# Fitting a nanobody to a Streptomyces RidA family protein

The site on this RidA family protein posed a mixed chemical problem. A helix carried charged and polar side chains beside small hydrophobic ones, while nearby strands and loops exposed backbone groups. A binder had to cover nonpolar surface without leaving buried polar groups unpaired.

Target sequence: MTSAVTSFHYVMTVHTSGGHFATFNGAADLPTGPQGATRAEAFEQIRAVVARELGLNADQLAVQFFSIDPNQL

Starting nanobody: QVQLQESGGGLVQAGGSLRLSCAASGRTSSLAIMGWFRQAPGKEREFVAAINLSSGSTKYVDSVKGRFTISRDNSKNTVYLEMNSLKPEDTAVYYCGATLISIDSPDSPPLYKYWGQGTQVTVSS

Predicted structure:
């Protein structure tokens, strides 16, 4: 039930219906490899995290920027 | 394309024990965290326990600490909730959920992409 897990750093900037921009960043661990999580799945989940931090539903956000890369340099 | 199926619910007297199972099928290697939530009639869905499938790290709501144990068997694609010293206030439908990423707050229902249909636990006094 598990794949190898890799640490990723993400940045997401959103625009809310109140006219405000907010930028979030953090680390997330994802199962990687052929059966692991996809970039699209990571986007969906991180958007849910950002929405929770703002007290909103994910569909109330307009994502202006999203980046996710391996956290290890 | 993950399905979750809970089992093991039932009727038990106060002080008793039950073990819930959540079997995952489909693309199960994409899952990062699995958790248990519960919902009593007229109440919001409440976090109970979660486990990181890679590290085995766990989190519990305070009201169940020392009584409930979450565990995993990754080879069987299954997560368990062992519930001991059950009380009438533990009565609820118990839902299994799963996330695709590991983040600090596994207690928030909107973070869970997949859910089971629930299993009823009833604790009589």
């Amino acid at each position: 039930m598990t794949s190898a897990v890799t640490s990723f750093h993400y940045v997401m900037t959103v625009h809310t219906s109140g006219g405000h921009f907010a930028t979030f960043n953090g680390a997330a661990d994802l199962p990687t490899g052929p059966q692991g999580a996809t970039r699209a799945e990571a986007f969906e989940q991180i958007r849910a995290v950002v929405a929770r931090e703002l007290g909103l539903n994910a569909d109330q956000l307009a994502v202006q920027f999203f980046s996710i890369d391996p956290n290890q340099l | 394309q993950v399905q979750l199926q809970e089992s093991g619910g039932g009727l038990v007297q106060a002080g008793g024990s039950l073990r819930l199972s959540c079997a995952a099928s489909g693309r199960t290697s994409s899952l990062a965290i699995m958790g248990w939530f519960r919902q009593a009639p007229g109440k919001e869905r409440e976090f109970v326990a979660a486990i990181n499938l890679s590290s085995g790290s766990t989190k519990y709501v305070d009201s169940v600490k020392g009584r409930f144990t979450i565990s995993r068997d990754n080879s069987k694609n299954t997560v368990y909730l062992e519930m001991n010293s059950l009380k009438p206030e533990d009565t609820a439908v118990y839902y299994c959920g799963a996330t695709l990423i590991s983040i600090d707050s596994p207690d928030s229902p909107p973070l869970y992409k997949y859910w089971g249909q629930g299993t009823q636990v009833t604790v009589s006094s």

All structures and outcomes were inferred from computational predictions, not measured. Each mutant was made from the best design so far, called the reference. Numbering is sequential along each chain rather than by an antibody scheme, and residues belong to the binder unless marked as the target's.

## 1. L100N

The predicted consequence of L100N for binding was a loss. In CDR3, Leu100 had rested against target Glu41 and Gln45, with a backbone hydrogen bond to the latter. The mutant could not be placed reliably, perhaps because a polar amide replaced leucine's nonpolar surface poorly.

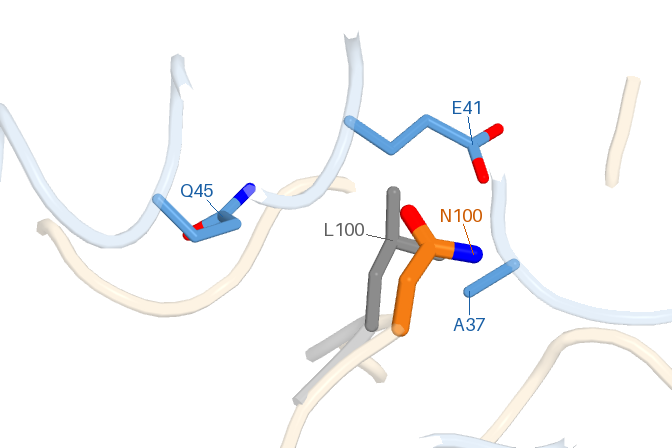
L100N is shown with the old side chain in gray, the new one in orange, and target Ala37, Glu41 and Gln45 in blue. The close-ups each come from a single predicted structure, whose polar contacts are dashed; the text counts only contacts that most of the models share.

## 2. S108A

Benchmarked against the reference, S108A ranked about equally for predicted binding and was not kept. Ser108 in CDR3 had only grazed target Arg52. Alanine made fuller contact, with no evident benefit.

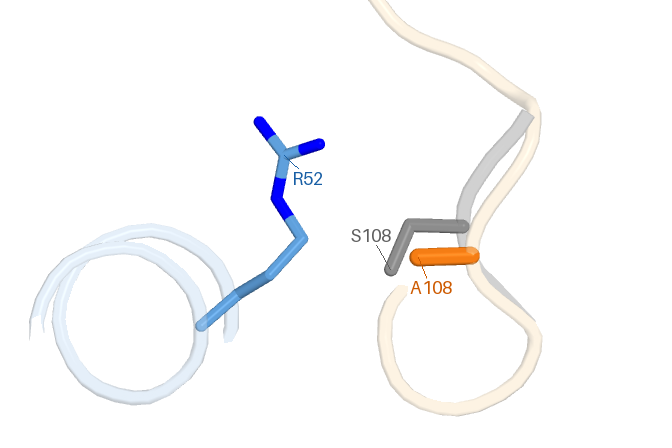
S108A is shown with target Arg52.

## 3. S29G

S29G was predicted to strengthen binding, and this mutant became the reference. Glycine kept the CDR1 backbone hydrogen bond to target Ser3 but gave up serine's contact with target Gln35. The contacts did not explain the gain, though glycine's conformational freedom may have eased the loop's fit.

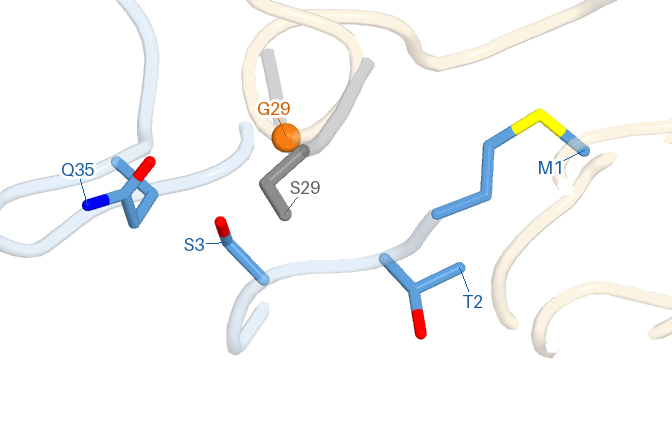
S29G is shown with target Met1, Thr2, Ser3 and Gln35.

## 4. T28F

Modelled affinity following T28F turned out lower. Both threonine and phenylalanine at this CDR1 position lay against target Met1, so the contacts offered no clear cause.

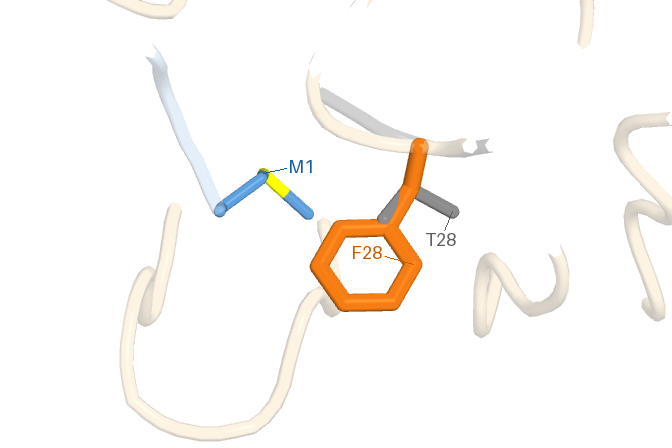
T28F is shown with target Met1.

## 5. L53Y/S105L

For L53Y/S105L, the computed effect on complex formation was a loss. Leu53 in CDR2 had leaned on target Met1, while Ser105 in CDR3 had brushed target Arg52. No dependable arrangement emerged for the mutant, and either larger side chain could have been responsible.

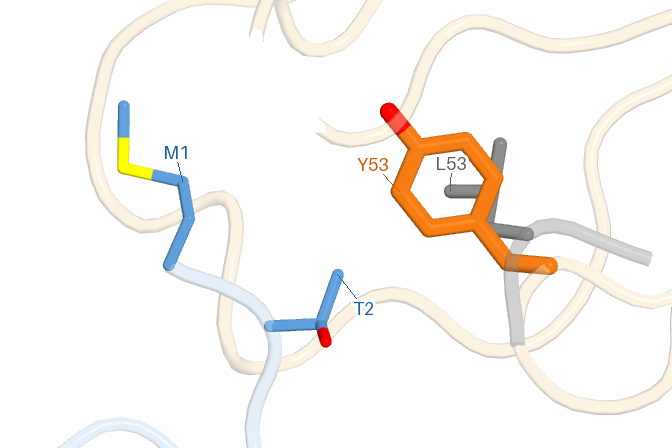
L53Y is shown with target Met1 and Thr2.

## 6. S102V

The S102V mutant ranked above the reference for predicted binding and replaced it. Ser102 in CDR3 had formed a backbone-to-backbone hydrogen bond with target Asp29. Valine preserved that bond and added packing against the same residue. Its branched side chain favors extended backbones, which plausibly suited pairing with a target strand.

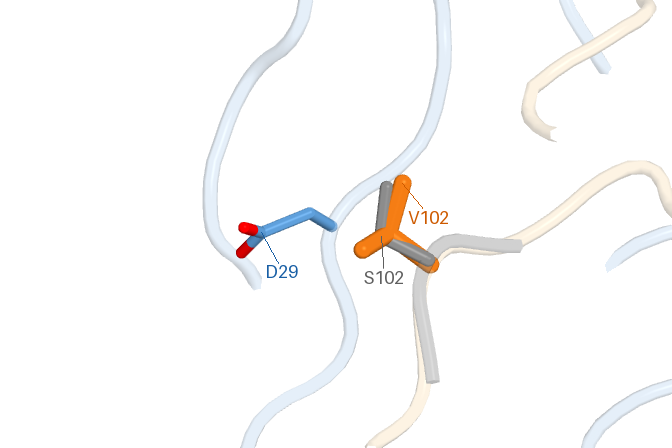
S102V is shown with target Asp29.

## 7. L100N

On the new reference, L100N was predicted to weaken binding greatly. Asparagine still lay against target Glu41 and Gln45, but positions 100 and 111 both lost their backbone hydrogen bonds to that glutamine. Thr99 bonded to it instead, apparently an inadequate exchange.

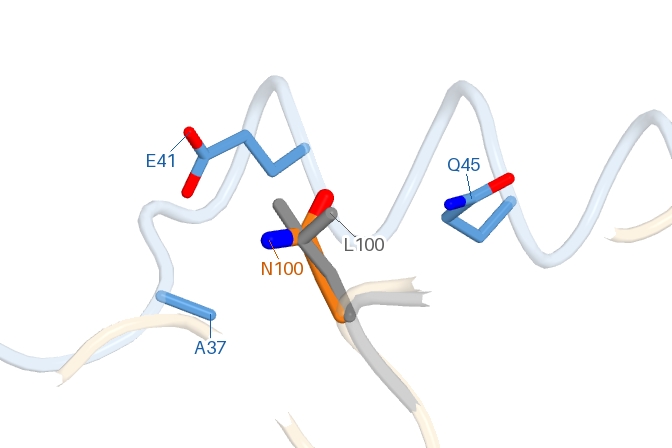
L100N is shown with target Ala37, Glu41 and Gln45.

## 8. L100F/I103V

Computed affinity after L100F/I103V was far lower. Phe100 retained packing on target Glu41 and Gln45 but lost the backbone hydrogen bond. Ile103 had sat against target Val49, which the shorter valine scarcely reached. New contacts from Thr99, Ile101 and Ser105 did not appear to compensate, and the two edits' effects could not be separated.

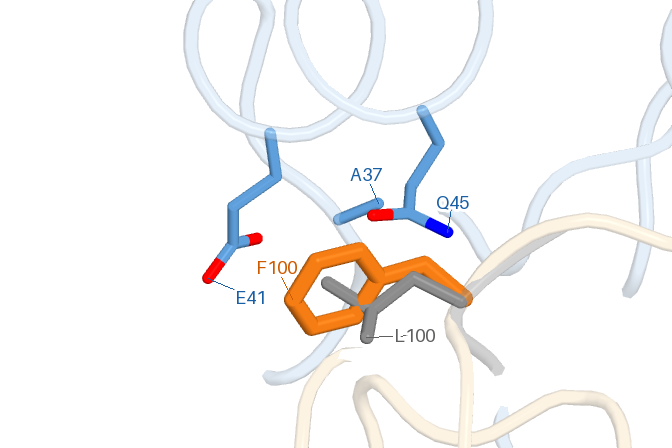
L100F is shown with target Ala37, Glu41 and Gln45.

## 9. S54F

S54F brought a large predicted loss in binding. Ser54 in CDR2 had just reached target Val5, whereas phenylalanine spread across target Ser3, Val5 and Pro31. Meanwhile, Met34 and framework Asn77 lost their hold on target Met1, suggesting that accommodating the ring disturbed the target's N-terminus.

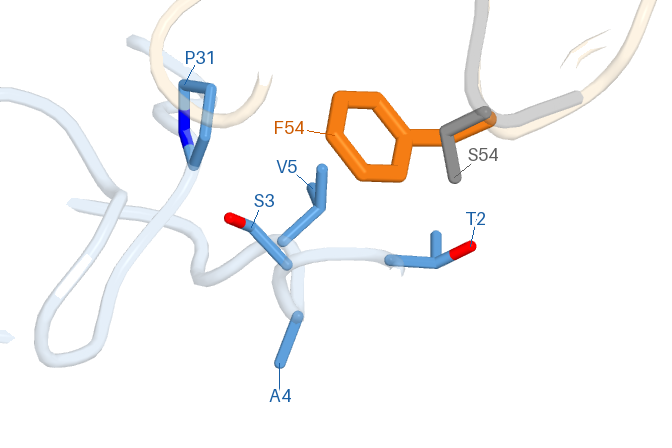
S54F is shown with target Thr2, Ser3, Ala4, Val5 and Pro31.

## 10. L111F

Compared with the reference, L111F ranked lower for modelled binding. Like leucine, phenylalanine at this CDR3 position covered target Ala48, Val49 and Arg52, but the backbone hydrogen bond to target Gln45 disappeared. The larger ring may have shifted the loop.

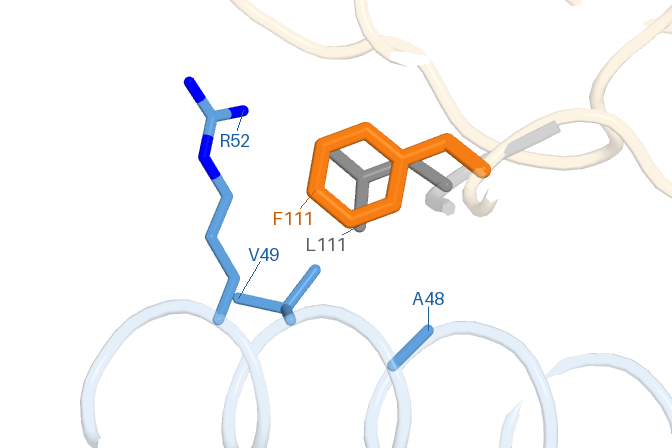
L111F is shown with target Ala48, Val49 and Arg52.

## 11. R27Y/L31Y

R27Y/L31Y was predicted to weaken binding sharply. In CDR1, Arg27 had formed a salt bridge with target Glu41 and a hydrogen bond to the backbone of target Gly36, while Leu31 had skimmed target Met1 and Pro31. The mutant's placement was uncertain. Losing the positive charge was a plausible cause, but neither edit was tested alone.

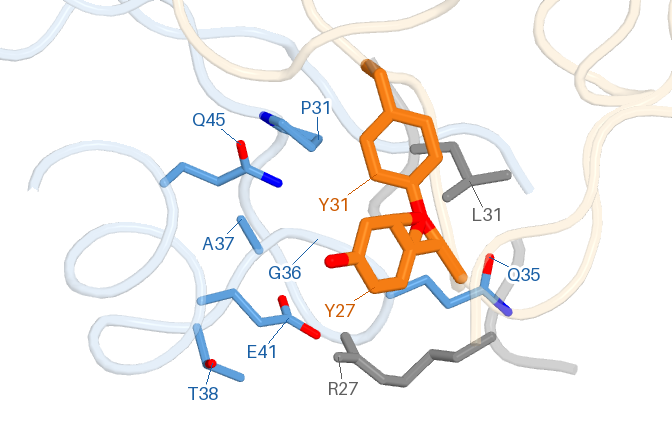
R27Y/L31Y is shown with target residues including Pro31, Gly36 and Glu41.

## 12. S54V

Expected affinity following S54V proved far lower. Valine pressed more fully against target Val5 than serine had, but target Gln45 traded its backbone hydrogen bond with Leu100 for a bond with Thr99. Together with S54F, this suggested that position 54 suited a small polar residue.

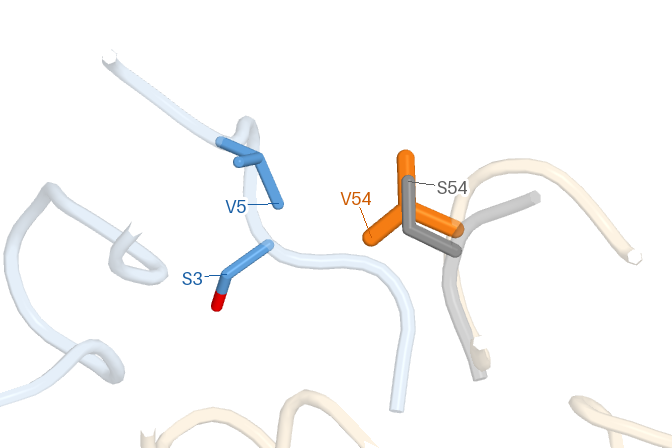
S54V is shown with target Ser3 and Val5.

## 13. G29F

The modelled consequence of G29F was a large loss in binding. Gly29 had made a backbone hydrogen bond to target Ser3, and with phenylalanine no trustworthy complex emerged. Since glycine had also outranked serine, this position probably needed flexibility or had little room.

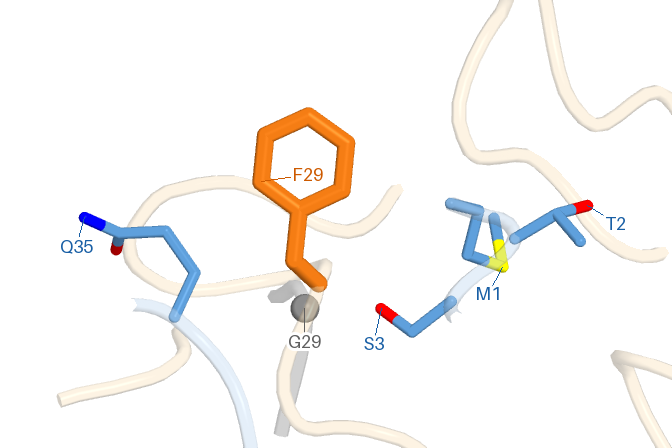
G29F is shown with target Met1, Thr2, Ser3 and Gln35.

## 14. V102T/L111V

Set against the reference, V102T/L111V ranked far lower for predicted binding. Threonine, with a hydroxyl in place of one valine methyl, kept the backbone pairing with target Asp29 but lost the packing. Val111 retained leucine's contacts. Elsewhere, Asp104 paired with target Ala27, and target Gln45 again switched its hydrogen bond from Leu100 to Thr99. Neither edit could be blamed alone.

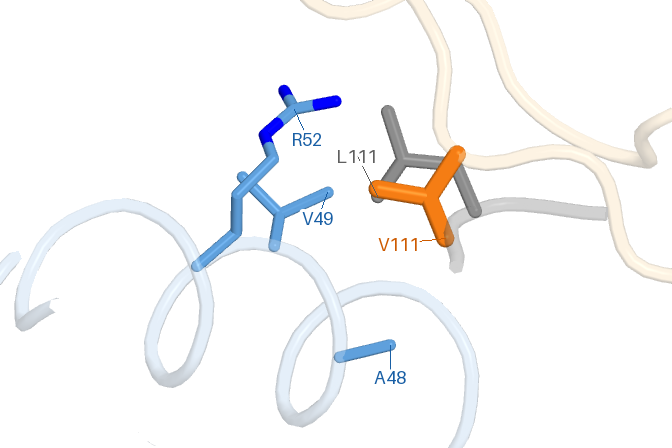
L111V is shown with target Ala48, Val49 and Arg52.

## 15. S105Y/S108E

S105Y/S108E was predicted to weaken binding. Ser105 had hydrogen-bonded to target Arg52, whereas tyrosine found no lasting partner. Glu108 turned a glancing contact with that arginine into packing and a salt bridge. Among other shifts, Thr28 left target Met1 and Leu100 lost its backbone bond to target Gln45. These losses may have outweighed the new charge pair.

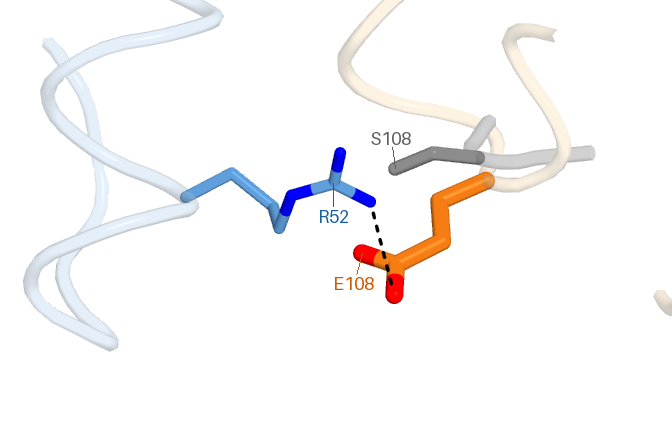
S108E is shown with target Arg52.

## 16. T99L/S108A

Predicted affinity following T99L/S108A came out higher, and both edits were kept. As before, positions 99 and 108 only grazed target Gln45 and Arg52, respectively. However, Ile101 gained packing on target Ala28 and a backbone hydrogen bond to target Gln45, and Ser105 gained a backbone bond to target Arg52. The benefit therefore seemed indirect. S108A had been neutral in an earlier background, which hinted at a role for Leu99 without isolating it.

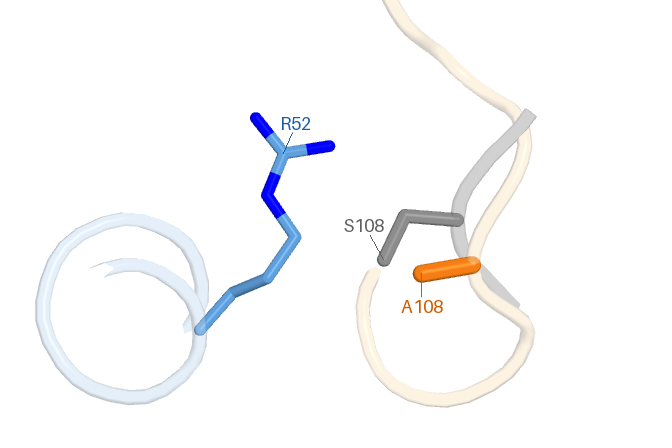
S108A is shown with target Arg52.

## What the target wanted from a binder

The best design, S29G/T99L/S102V/S108A, ranked far above the start for predicted binding, and its interface was modelled with confidence.

Final nanobody: QVQLQESGGGLVQAGGSLRLSCAASGRTGSLAIMGWFRQAPGKEREFVAAINLSSGSTKYVDSVKGRFTISRDNSKNTVYLEMNSLKPEDTAVYYCGALLIVIDSPDAPPLYKYWGQGTQVTVSS

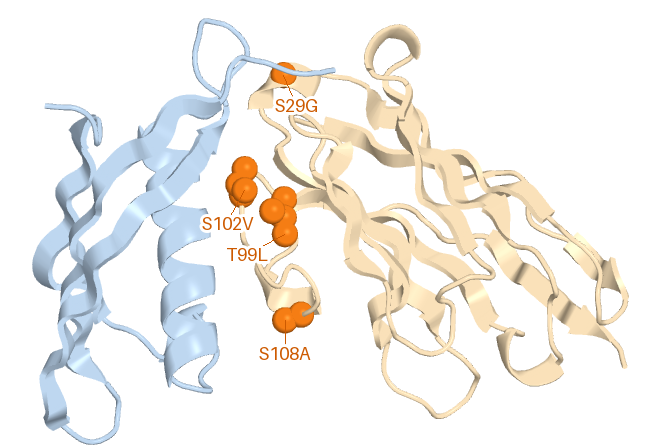
The final complex is shown with the target in pale blue, the binder in pale orange, and side chains differing from the start as orange spheres.

Along the target helix, the predictions favored medium-sized aliphatic side chains at Leu100, Ile101 and Leu111, each position making a backbone hydrogen bond to target Gln45. Around them, Arg27, Lys113 and Asp107 supplied complementary charges to target Glu41, Glu44 and Arg52, respectively, although none was tested alone. Beside target Asp29, nonpolar Val102 was preferred to serine.

Near the target's N-terminus, the predictions favored small residues, Gly29 and Ser54, with Met34, Leu53, Asn74 and Asn77 holding target Met1. They disfavored phenylalanine at binder positions 28, 29, 54 and 111, valine at 54 and asparagine at 100. More broadly, they argued against adding contacts at the expense of the backbone hydrogen bonds to target Gln45.